Side-chain replacements in an antibody Fv against a UPF0033 domain-containing protein

The target was a UPF0033 domain-containing protein from unclassified Pelagibacteraceae: MKKKEIKHLDTKGYECPIPVLKTKKYIKNLEKNSIIHIESDDKLSEYDFKNFCNENNYNLLSVNKINNIIHIKIKI

The starting Fv, numbered sequentially along its heavy (H:) and light (L:) chains, was: VH: EVQLVQSGAEVKKPGASVKVSCKASGYTYTTYMTHWVRQAPGQGLEWIGGIHPEVGIPVYRRKFQGRVTMTADTSTSTVYMELSSLRSEDTAVYYCARSILRISLGVWGQGTLVTVSS VL: DVQVTQSPSSLSASVGDRVTITCRSSQSLSNLGGMFITSWYLHKPGKAPQLLIYEEKNRASGVPDRFSGSGSGTDFTLTISSLQPEDFATYYCMQKGASTITFGQGTKVEIK

Folding the sequences together gives this model.
């Protein structure tokens, strides 16, 4: 059985709310239960994605900050 | 050097529309949002909304939702703001501003006076 | 919507005076409401606004060191340690959230 691939979306260089808006567009064509790894470097994005997941009942799996990059994993 | 140059002053009647342009120069029409801010006579600064020129998706302050349209033309490095159903209280100087560090408005256009009078 | 209130709305001062302007938002940081980043602007009639302080305390390029910013939570302060003739202007704080920008009502600094 092939392991489900984690989808990646790079939103570095974009200010909020653009990372979430790009993620909304990206998700539109993905299957339910897909896992998406988003990269952002806007320090407001952690809060923006928390709100986004809460509003859409998406599962926020992790938020990790490494070298001024915010790594967000979401299960839709 | 980054500059934002706006179109000239406009005089409009109530009920009309106005479209203000904001052209970026200095070869920095890039990944940053362009915001629109106005100041009516005797009033403070008021944010209208913003658009990311590359992504083309605007964000509007709720007060202006339904009356404002922001667009971008990447081939000319120009952002537009159109405000419809004009009223006398829309008389203001309209500024475009580009964010710097994605958190503040560091580069401003020279302003465009829009006068709405009967 | 977040409300942002500056205090005072106006003040009269002399060259050399220390001036303090405060900015208070109706909401602080929250787990779901987001975080706000505060910046300060100078505005003179007939000119575009000018960024002074970004991210609460950092001076923008070319801004003299007599300007300083501080604060956290809901309360932020711009201080001008010794007013100069070119500092008579209206000052605005701005708070940026993820999808919103809100300006304070402004503080007019006039010559006494």
């Amino acid at each position: 059985m092939k392991k489900k691939e984690i989808k990646h979306l790079d939103t570095k260089g974009y200010e909020c709310p653009i990372p979430v808006l790009k993620t909304k567009k990206y998700i539109k064509n993905l299957e339910k239960n897909s896992i998406i790894h988003i990269e952002s470097d806007d320090k407001l994005s952690e809060y923006d994605f928390k709100n986004f997941c809460n509003e859409n009942n998406y599962n926020l799996l992790s938020v990790n900050k490494i070298n001024n990059i915010i790594h967000i994993k979401i299960k839709i | 050097e980054v500059q934002l140059v706006q179109s000239g002053a406009e005089v409009k009647k109530p009920g009309a529309s106005v479209k203000v342009s904001c052209k970026a120069s200095g070869y920095t029409y890039t990944t940053y949002m362009t915001h629109w801010v106005r100041q009516a006579p005797g009033q403070g600064l008021e944010w209208i909304g913003g658009i990311h020129p590359e992504v083309g998706i605007p964000v509007y302050r709720r007060k202006f939702q339904g009356r404002v349209t922001m667009t971008a033309d990447t081939s000319t490095s120009t952002v537009y703001m159109e405000l419809s159903s004009l009223r006398s209280e829309d008389t203001a100087v309209y500024y475009c501003a580009r964010s710097i560090l994605r958190i503040s408005l560091g580069v401003w256009g020279q302003g465009t006076l829009v006068t709405v009078s009967s | 919507d977040v409300q942002v209130t500056q205090s005072p709305s106006s003040l009269s001062a002399s060259v050399g005076d220390r001036v303090t302007i405060t900015c208070r938002s109706s909401q602080s940081l929250s787990n779901l409401g987001g975080m706000f980043i505060t910046s300060w602007y100078l505005h003179k009639p007939g000119k575009a606004p000018q960024l002074l302080i970004y991210e609460e305390k950092n001076r923008a390029s070319g801004v003299p060191d007599r300007f300083s910013g501080s604060g956290s939570g809901t309360d932020f302060t711009l201080t001008i340690s010794s007013l100069q003739p070119e500092d008579f202007a209206t000052y605005y704080c701005m708070q940026k959230g993820a999808s919103t920008i809100t300006f304070g009502q402004g503080t007019k600094v006039e010559i006494k």

All structures and binding changes described here were predicted by computation, and none was confirmed by measurement.

1. The first mutant combined H:S99H + H:R102Y in CDR-H3. H:Ser99 had hydrogen-bonded to target Glu15, while H:Arg102 had rested against target Gly13 and Glu15 and formed a salt bridge with Asp41. With the pair in place, the target was predicted to be engaged worse than by the starting design. No reliable bound structure emerged. Tyrosine cannot supply the charge that paired with Asp41, and histidine may have crowded Glu15, but their effects could not be separated.

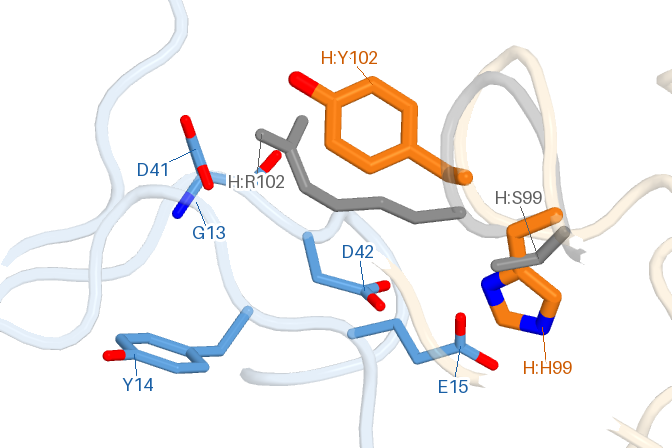
H:S99H + H:R102Y overlaid on the earlier pose near target Glu15 and Asp41, with old side chains gray, new ones orange and target residues blue. Only one of the repeated predictions is pictured each time, with dashes for its possible hydrogen bonds; the text counts only contacts that most of the models share.

2. L:E55I replaced a CDR-L2 glutamate that had lain against target Lys43 in a salt bridge. On the prediction, I'd call it a loser for binding. The mutant could not be placed on the target with confidence, but a hydrocarbon side chain would presumably have left the lysine without its countercharge.

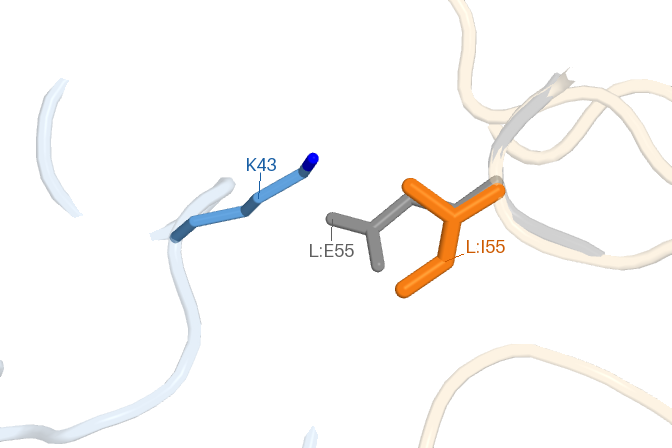
L:E55I overlaid on the earlier pose beside target Lys43.

3. L:S99Q lengthened a CDR-L3 serine that had touched target Pro17. With this replacement, the modelled complex seemed more tightly bound. L:Gln99 kept the proline contact and added a hydrogen bond to target Asp48, probably because its amide could reach a carboxylate too distant for serine. This mutant became the current lead.

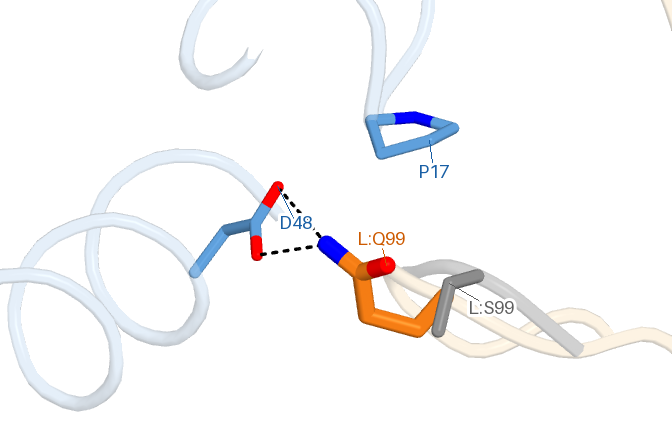
L:S99Q with target Pro17 and Asp48.

4. H:I103F put an aromatic ring at a CDR-H3 position that had made no consistent contact with the target. Applied to the current lead, it was predicted to be about neutral for binding. H:Phe103 met target Asp42 and hydrogen-bonded through its backbone to Glu15, and H:Met33 reached target Pro17. However, Glu15 lost its hydrogen bond from H:His35 and its salt bridge with L:Lys96. Gains and losses may have cancelled, and the lead was unchanged.

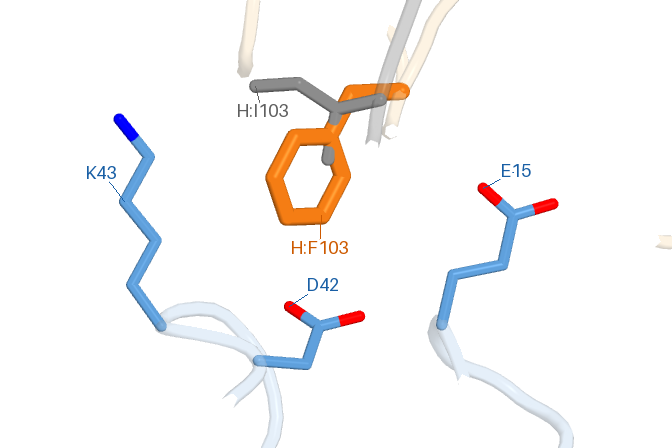
H:I103F with target Glu15, Asp42 and Lys43.

5. L:M35L + L:Q99S changed a CDR-L1 methionine that had leaned on target Tyr47 and reverted the glutamine that had engaged target Pro17 and Asp48. With both in place, predicted engagement was far worse than for the current lead. L:Leu35 only grazed target Leu44 and Tyr47, L:Ser99 had no lasting contact, and H:Val55 lost target Tyr14. Giving up the Asp48 hydrogen bond probably contributed. The shorter, branched leucine may have added to the cost, although it was not tested alone.

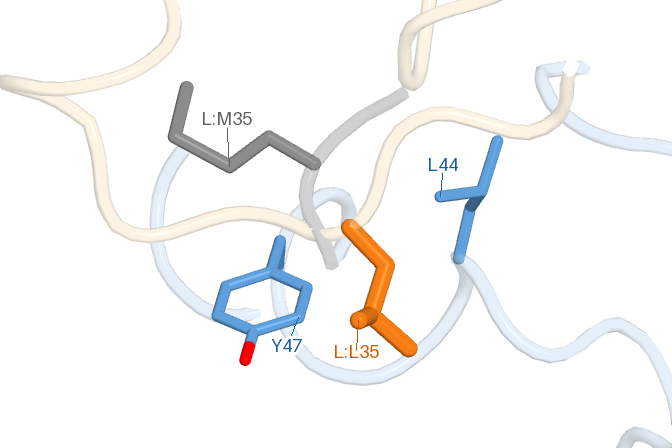
L:M35L with target Leu44 and Tyr47.

6. H:S99E replaced the CDR-H3 serine that had hydrogen-bonded to target Glu15. I'd call it a heavy loser for predicted binding. There was no dependable pose to inspect, but the likely problem was a larger, negatively charged group facing another carboxylate. Together with the histidine in the first mutant, this suggested a site suited to a small hydrogen-bond donor.

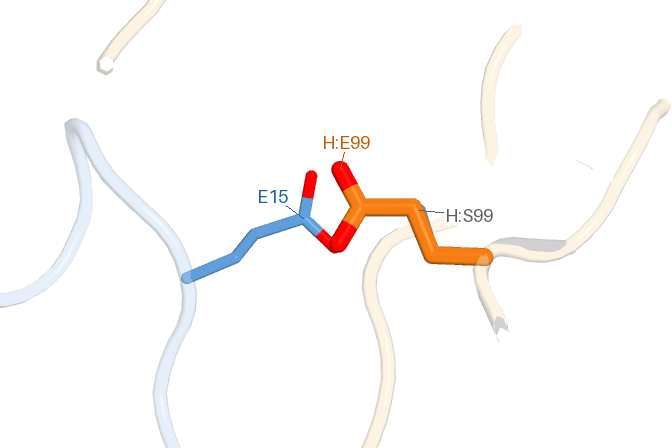
H:S99E overlaid on the earlier pose beside target Glu15.

7. L:A98M enlarged a CDR-L3 alanine that had sat against target Asp48. With methionine there, the computed complex seemed far more loosely bound. Its geometry was too uncertain to assign contacts. An alanine that already touches the target may have little room around it, so a long side chain could have forced the surfaces apart.

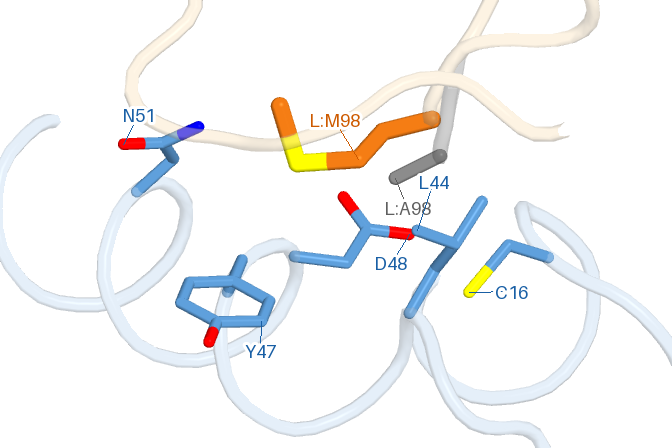
L:A98M among target Cys16, Leu44, Tyr47, Asp48 and Asn51.

8. L:A98V placed valine at the same position against target Asp48. Applied to the current lead, it was predicted to be detrimental to binding. Valine still touched the aspartate, but neighboring L:Gln99 lost its hydrogen bond to that residue. Even modest extra bulk apparently disturbed the polar contact next door, so alanine stayed.

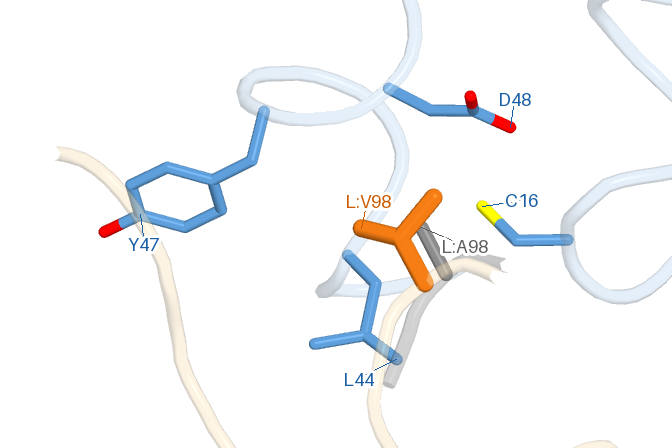
L:A98V among target Cys16, Leu44, Tyr47 and Asp48.

9. H:H52S removed a CDR-H2 ring that had contacted target Tyr14 and Ile18. With serine in place, the target was predicted to be engaged better than by the current lead. H:Ser52 retained Ile18, H:Thr31 met Tyr14, and H:Met33 gained contact with target Pro17 and a backbone hydrogen bond to target Glu15. In exchange, Glu15 lost the H:His35 hydrogen bond and L:Lys96 salt bridge, and H:Val55 left Tyr14. The smaller residue may have let the target loop settle against CDR-H1. The replacement was carried forward.

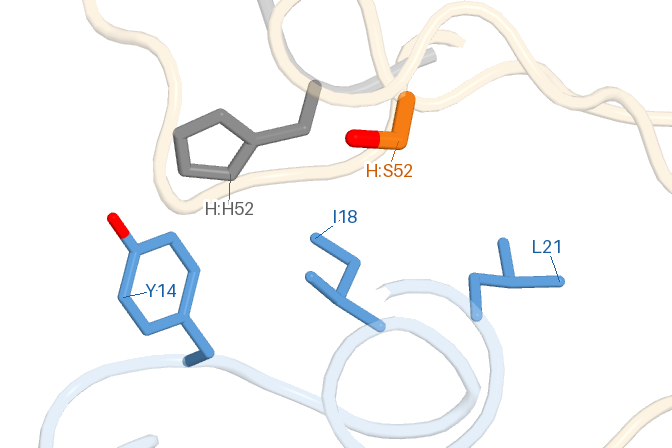
H:H52S with target Tyr14, Ile18 and Leu21.

10. H:Y32Q + H:I103F altered CDR-H1 and CDR-H3 together. H:Tyr32 had only brushed target Glu15 and Ile18, and H:Ile103 had scarcely reached Glu15. With this pair, the modelled complex seemed more tightly bound. H:Gln32 lay against Glu15, and H:Phe103 covered target Asp42, Lys43 and Leu44. H:Thr31 formed a backbone-to-backbone hydrogen bond with Glu15, H:Arg102 traded target Gly13 for Asp42, and L:Ala98 gained target Cys16, while H:Val59 lost target Pro17. Phenylalanine alone had been neutral in an earlier lead, so any benefit from it may have depended on H:Gln32 or H:Ser52. Both replacements entered the current lead.

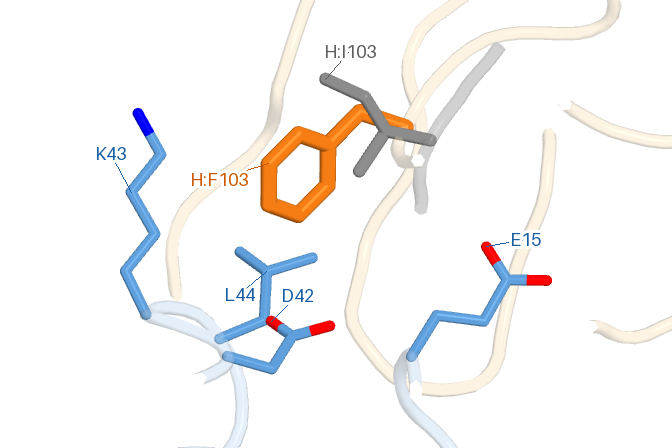
H:I103F with target Glu15, Asp42, Lys43 and Leu44.

11. H:V59I added a carbon to a CDR-H2 valine that now touched target Leu21. Applied to this binder, it was predicted to be neutral for binding. Isoleucine contacted target Pro17 instead, apparently exchanging one hydrophobic contact for another of similar worth. Valine was retained.

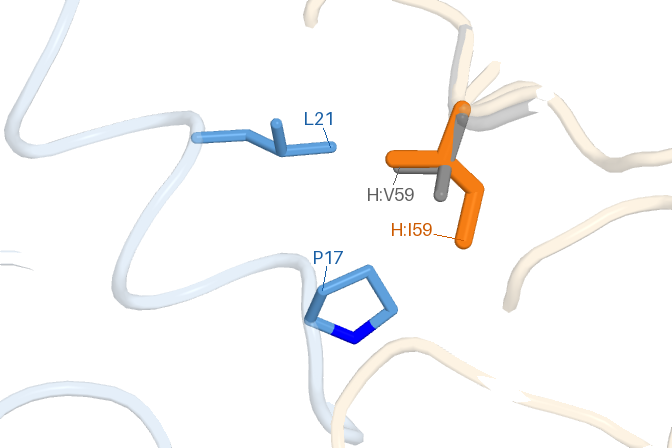
H:V59I with target Pro17 and Leu21.

12. H:S52G + H:V55I changed the CDR-H2 serine beside target Ile18 and the valine against target Leu21 and Lys22. With both in place, predicted engagement about matched that of the current lead. Glycine hardly reached Ile18, isoleucine lay against target Lys22 and Lys25, and H:Arg102 gained a hydrogen bond to the backbone of target Gly13. Smallness may have mattered more than the hydroxyl at H:52, although the replacements could have offset each other. Neither was kept.

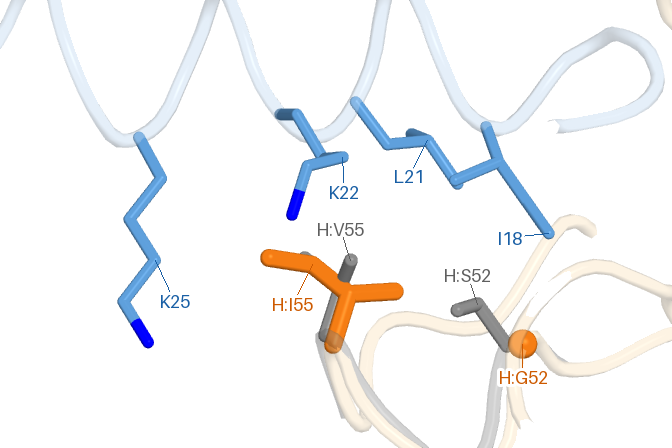
H:S52G + H:V55I with target Ile18, Leu21, Lys22 and Lys25.

13. H:E54R + H:I57Y also lay in CDR-H2. H:Glu54 had hydrogen-bonded to target Tyr14 and formed a salt bridge with Lys22, while H:Ile57 had touched target Leu21. Going by the prediction, I'd call the pair a major loser for binding. H:Arg54 merely skimmed Tyr14, and H:Tyr57 contacted Leu21 and Lys22. Some earlier contacts returned, including the H:His35 hydrogen bond, but target Glu15 lost H:Gln32 and its bonds to the backbones of H:Thr31 and H:Met33. Charge reversal near Lys22 was a plausible cause, though the bulk of tyrosine could also have contributed.

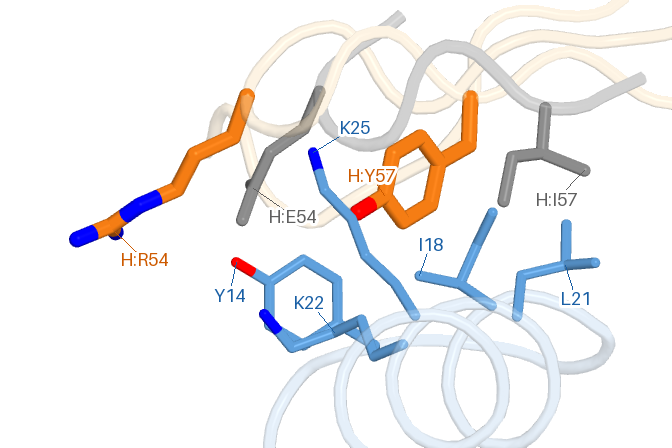
H:E54R + H:I57Y with target Tyr14, Ile18, Leu21, Lys22 and Lys25.

14. H:V55W + L:G33T enlarged the valine against target Leu21 and Lys22 and a CDR-L1 glycine at the fringe of target Tyr47. With these replacements, the computed complex seemed more loosely bound. Tryptophan spread across target Tyr14, Ile18, Leu21, Lys22 and Lys25, whereas threonine only grazed Tyr47 and Asn51. Target Glu15 regained H:His35 and L:Lys96 but lost the same CDR-H1 contacts as in the preceding mutant. The large ring may have shifted the pose, costing more at the target loop than it gained on the helix, but its effect was not isolated.

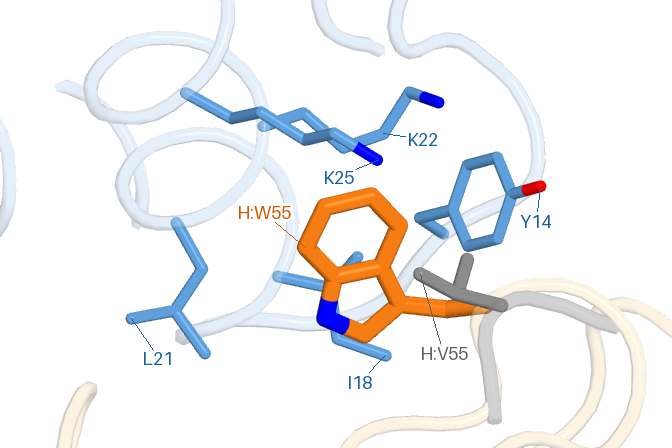
H:V55W with target Tyr14, Ile18, Leu21, Lys22 and Lys25, the old binder overlaid on the new pose.

15. H:Q32H replaced the CDR-H1 glutamine that had rested on target Glu15. Applied to the current lead, it was predicted to leave binding about the same. Histidine preserved that contact, and H:Met33 additionally touched target Leu21. Either medium-sized polar residue seemed to fit, and glutamine stayed.

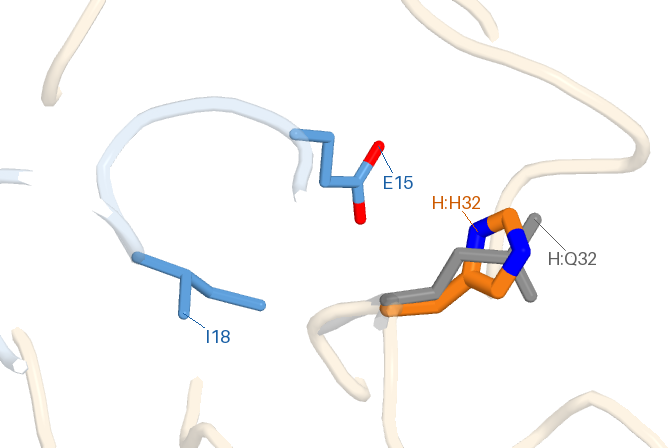
H:Q32H with target Glu15 and Ile18.

16. L:M35K introduced a charge where methionine now contacted target Lys43, Leu44 and Tyr47. With lysine in place, the target was predicted to be engaged about as well as by the current lead. Only the Tyr47 contact remained. Lysine's long, unbranched chain may have stood in for methionine against that ring, which leucine had scarcely reached. Methionine was kept.

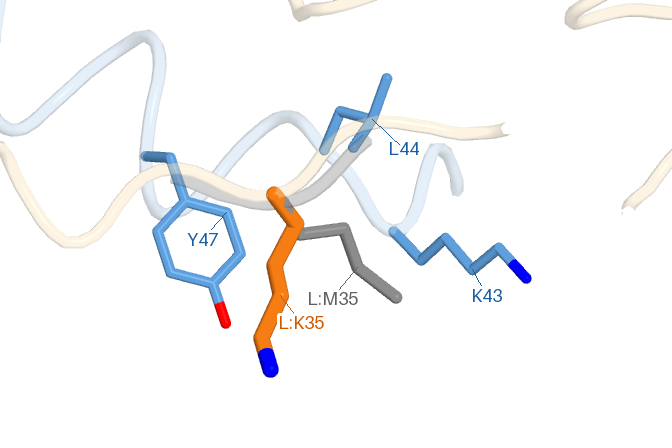
L:M35K with target Lys43, Leu44 and Tyr47.

17. L:L32Q changed a CDR-L1 leucine that had made only glancing contact with target Lys50, Asn51 and Asn54. I'd call it neutral for predicted binding. Glutamine found no persistent partner, suggesting that this peripheral position contributed little with either residue. The replacement was not adopted.

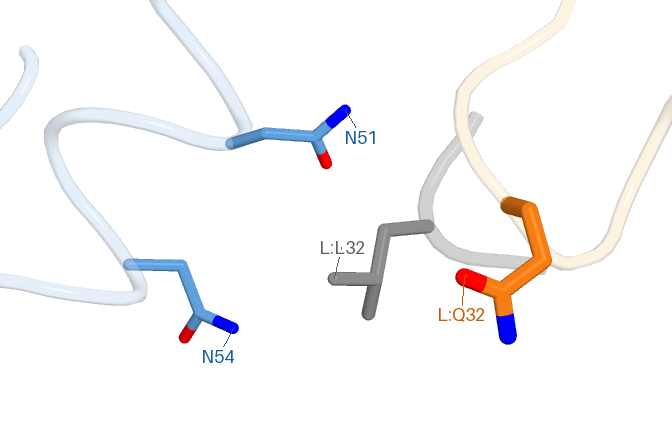
L:L32Q with target Asn51 and Asn54.

The best design overall was mutant 10, which carried H:Y32Q + H:H52S + H:I103F + L:S99Q and was predicted to bind far better than the start.

Its sequence was: VH: EVQLVQSGAEVKKPGASVKVSCKASGYTYTTQMTHWVRQAPGQGLEWIGGISPEVGIPVYRRKFQGRVTMTADTSTSTVYMELSSLRSEDTAVYYCARSILRFSLGVWGQGTLVTVSS VL: DVQVTQSPSSLSASVGDRVTITCRSSQSLSNLGGMFITSWYLHKPGKAPQLLIYEEKNRASGVPDRFSGSGSGTDFTLTISSLQPEDFATYYCMQKGAQTITFGQGTKVEIK

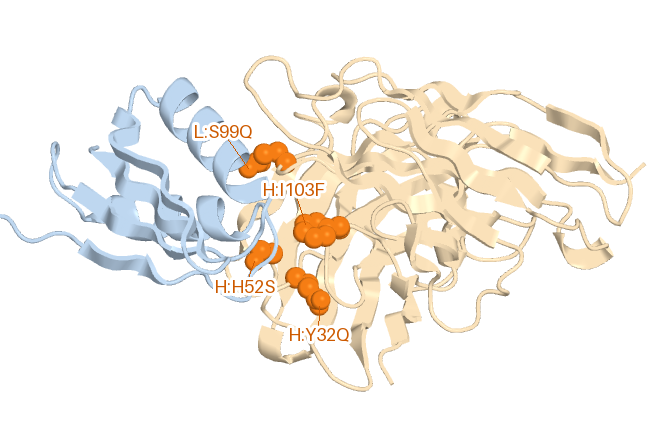
The final complex, with the target pale blue, the binder pale orange and the side chains that differ from the start as orange spheres.

The predictions favored a binder that held the target loop around Glu15 with backbone hydrogen bonds from H:Thr31 and H:Met33 and a small donor at H:99. A small residue at H:52 and a medium-sized polar one at H:32 suited that arrangement. Around it, the best models paired complementary charges: H:Glu54 with target Lys22, H:Arg102 with target Asp41, and L:Glu55 with target Lys43. At target Asp48, they favored an amide long enough to hydrogen-bond from L:99, with alanine beside it at L:98.

For the nonpolar contacts, the models favored H:Met33 against target Pro17 and Ile18, and moderate aliphatic side chains at H:55, H:57 and H:59 around target Leu21. Target Lys43 and Leu44 were covered by L:Ile37 and by H:Phe103, which was favored in company with H:Gln32 and H:Ser52. A long, flexible side chain at L:35 suited target Tyr47. The predictions argued against extra bulk at L:98, a larger or acidic residue at H:99, and the removal of salt-bridge partners. They also disfavored mutants that widened contact with the target helix while giving up the CDR-H1 backbone bonds to Glu15.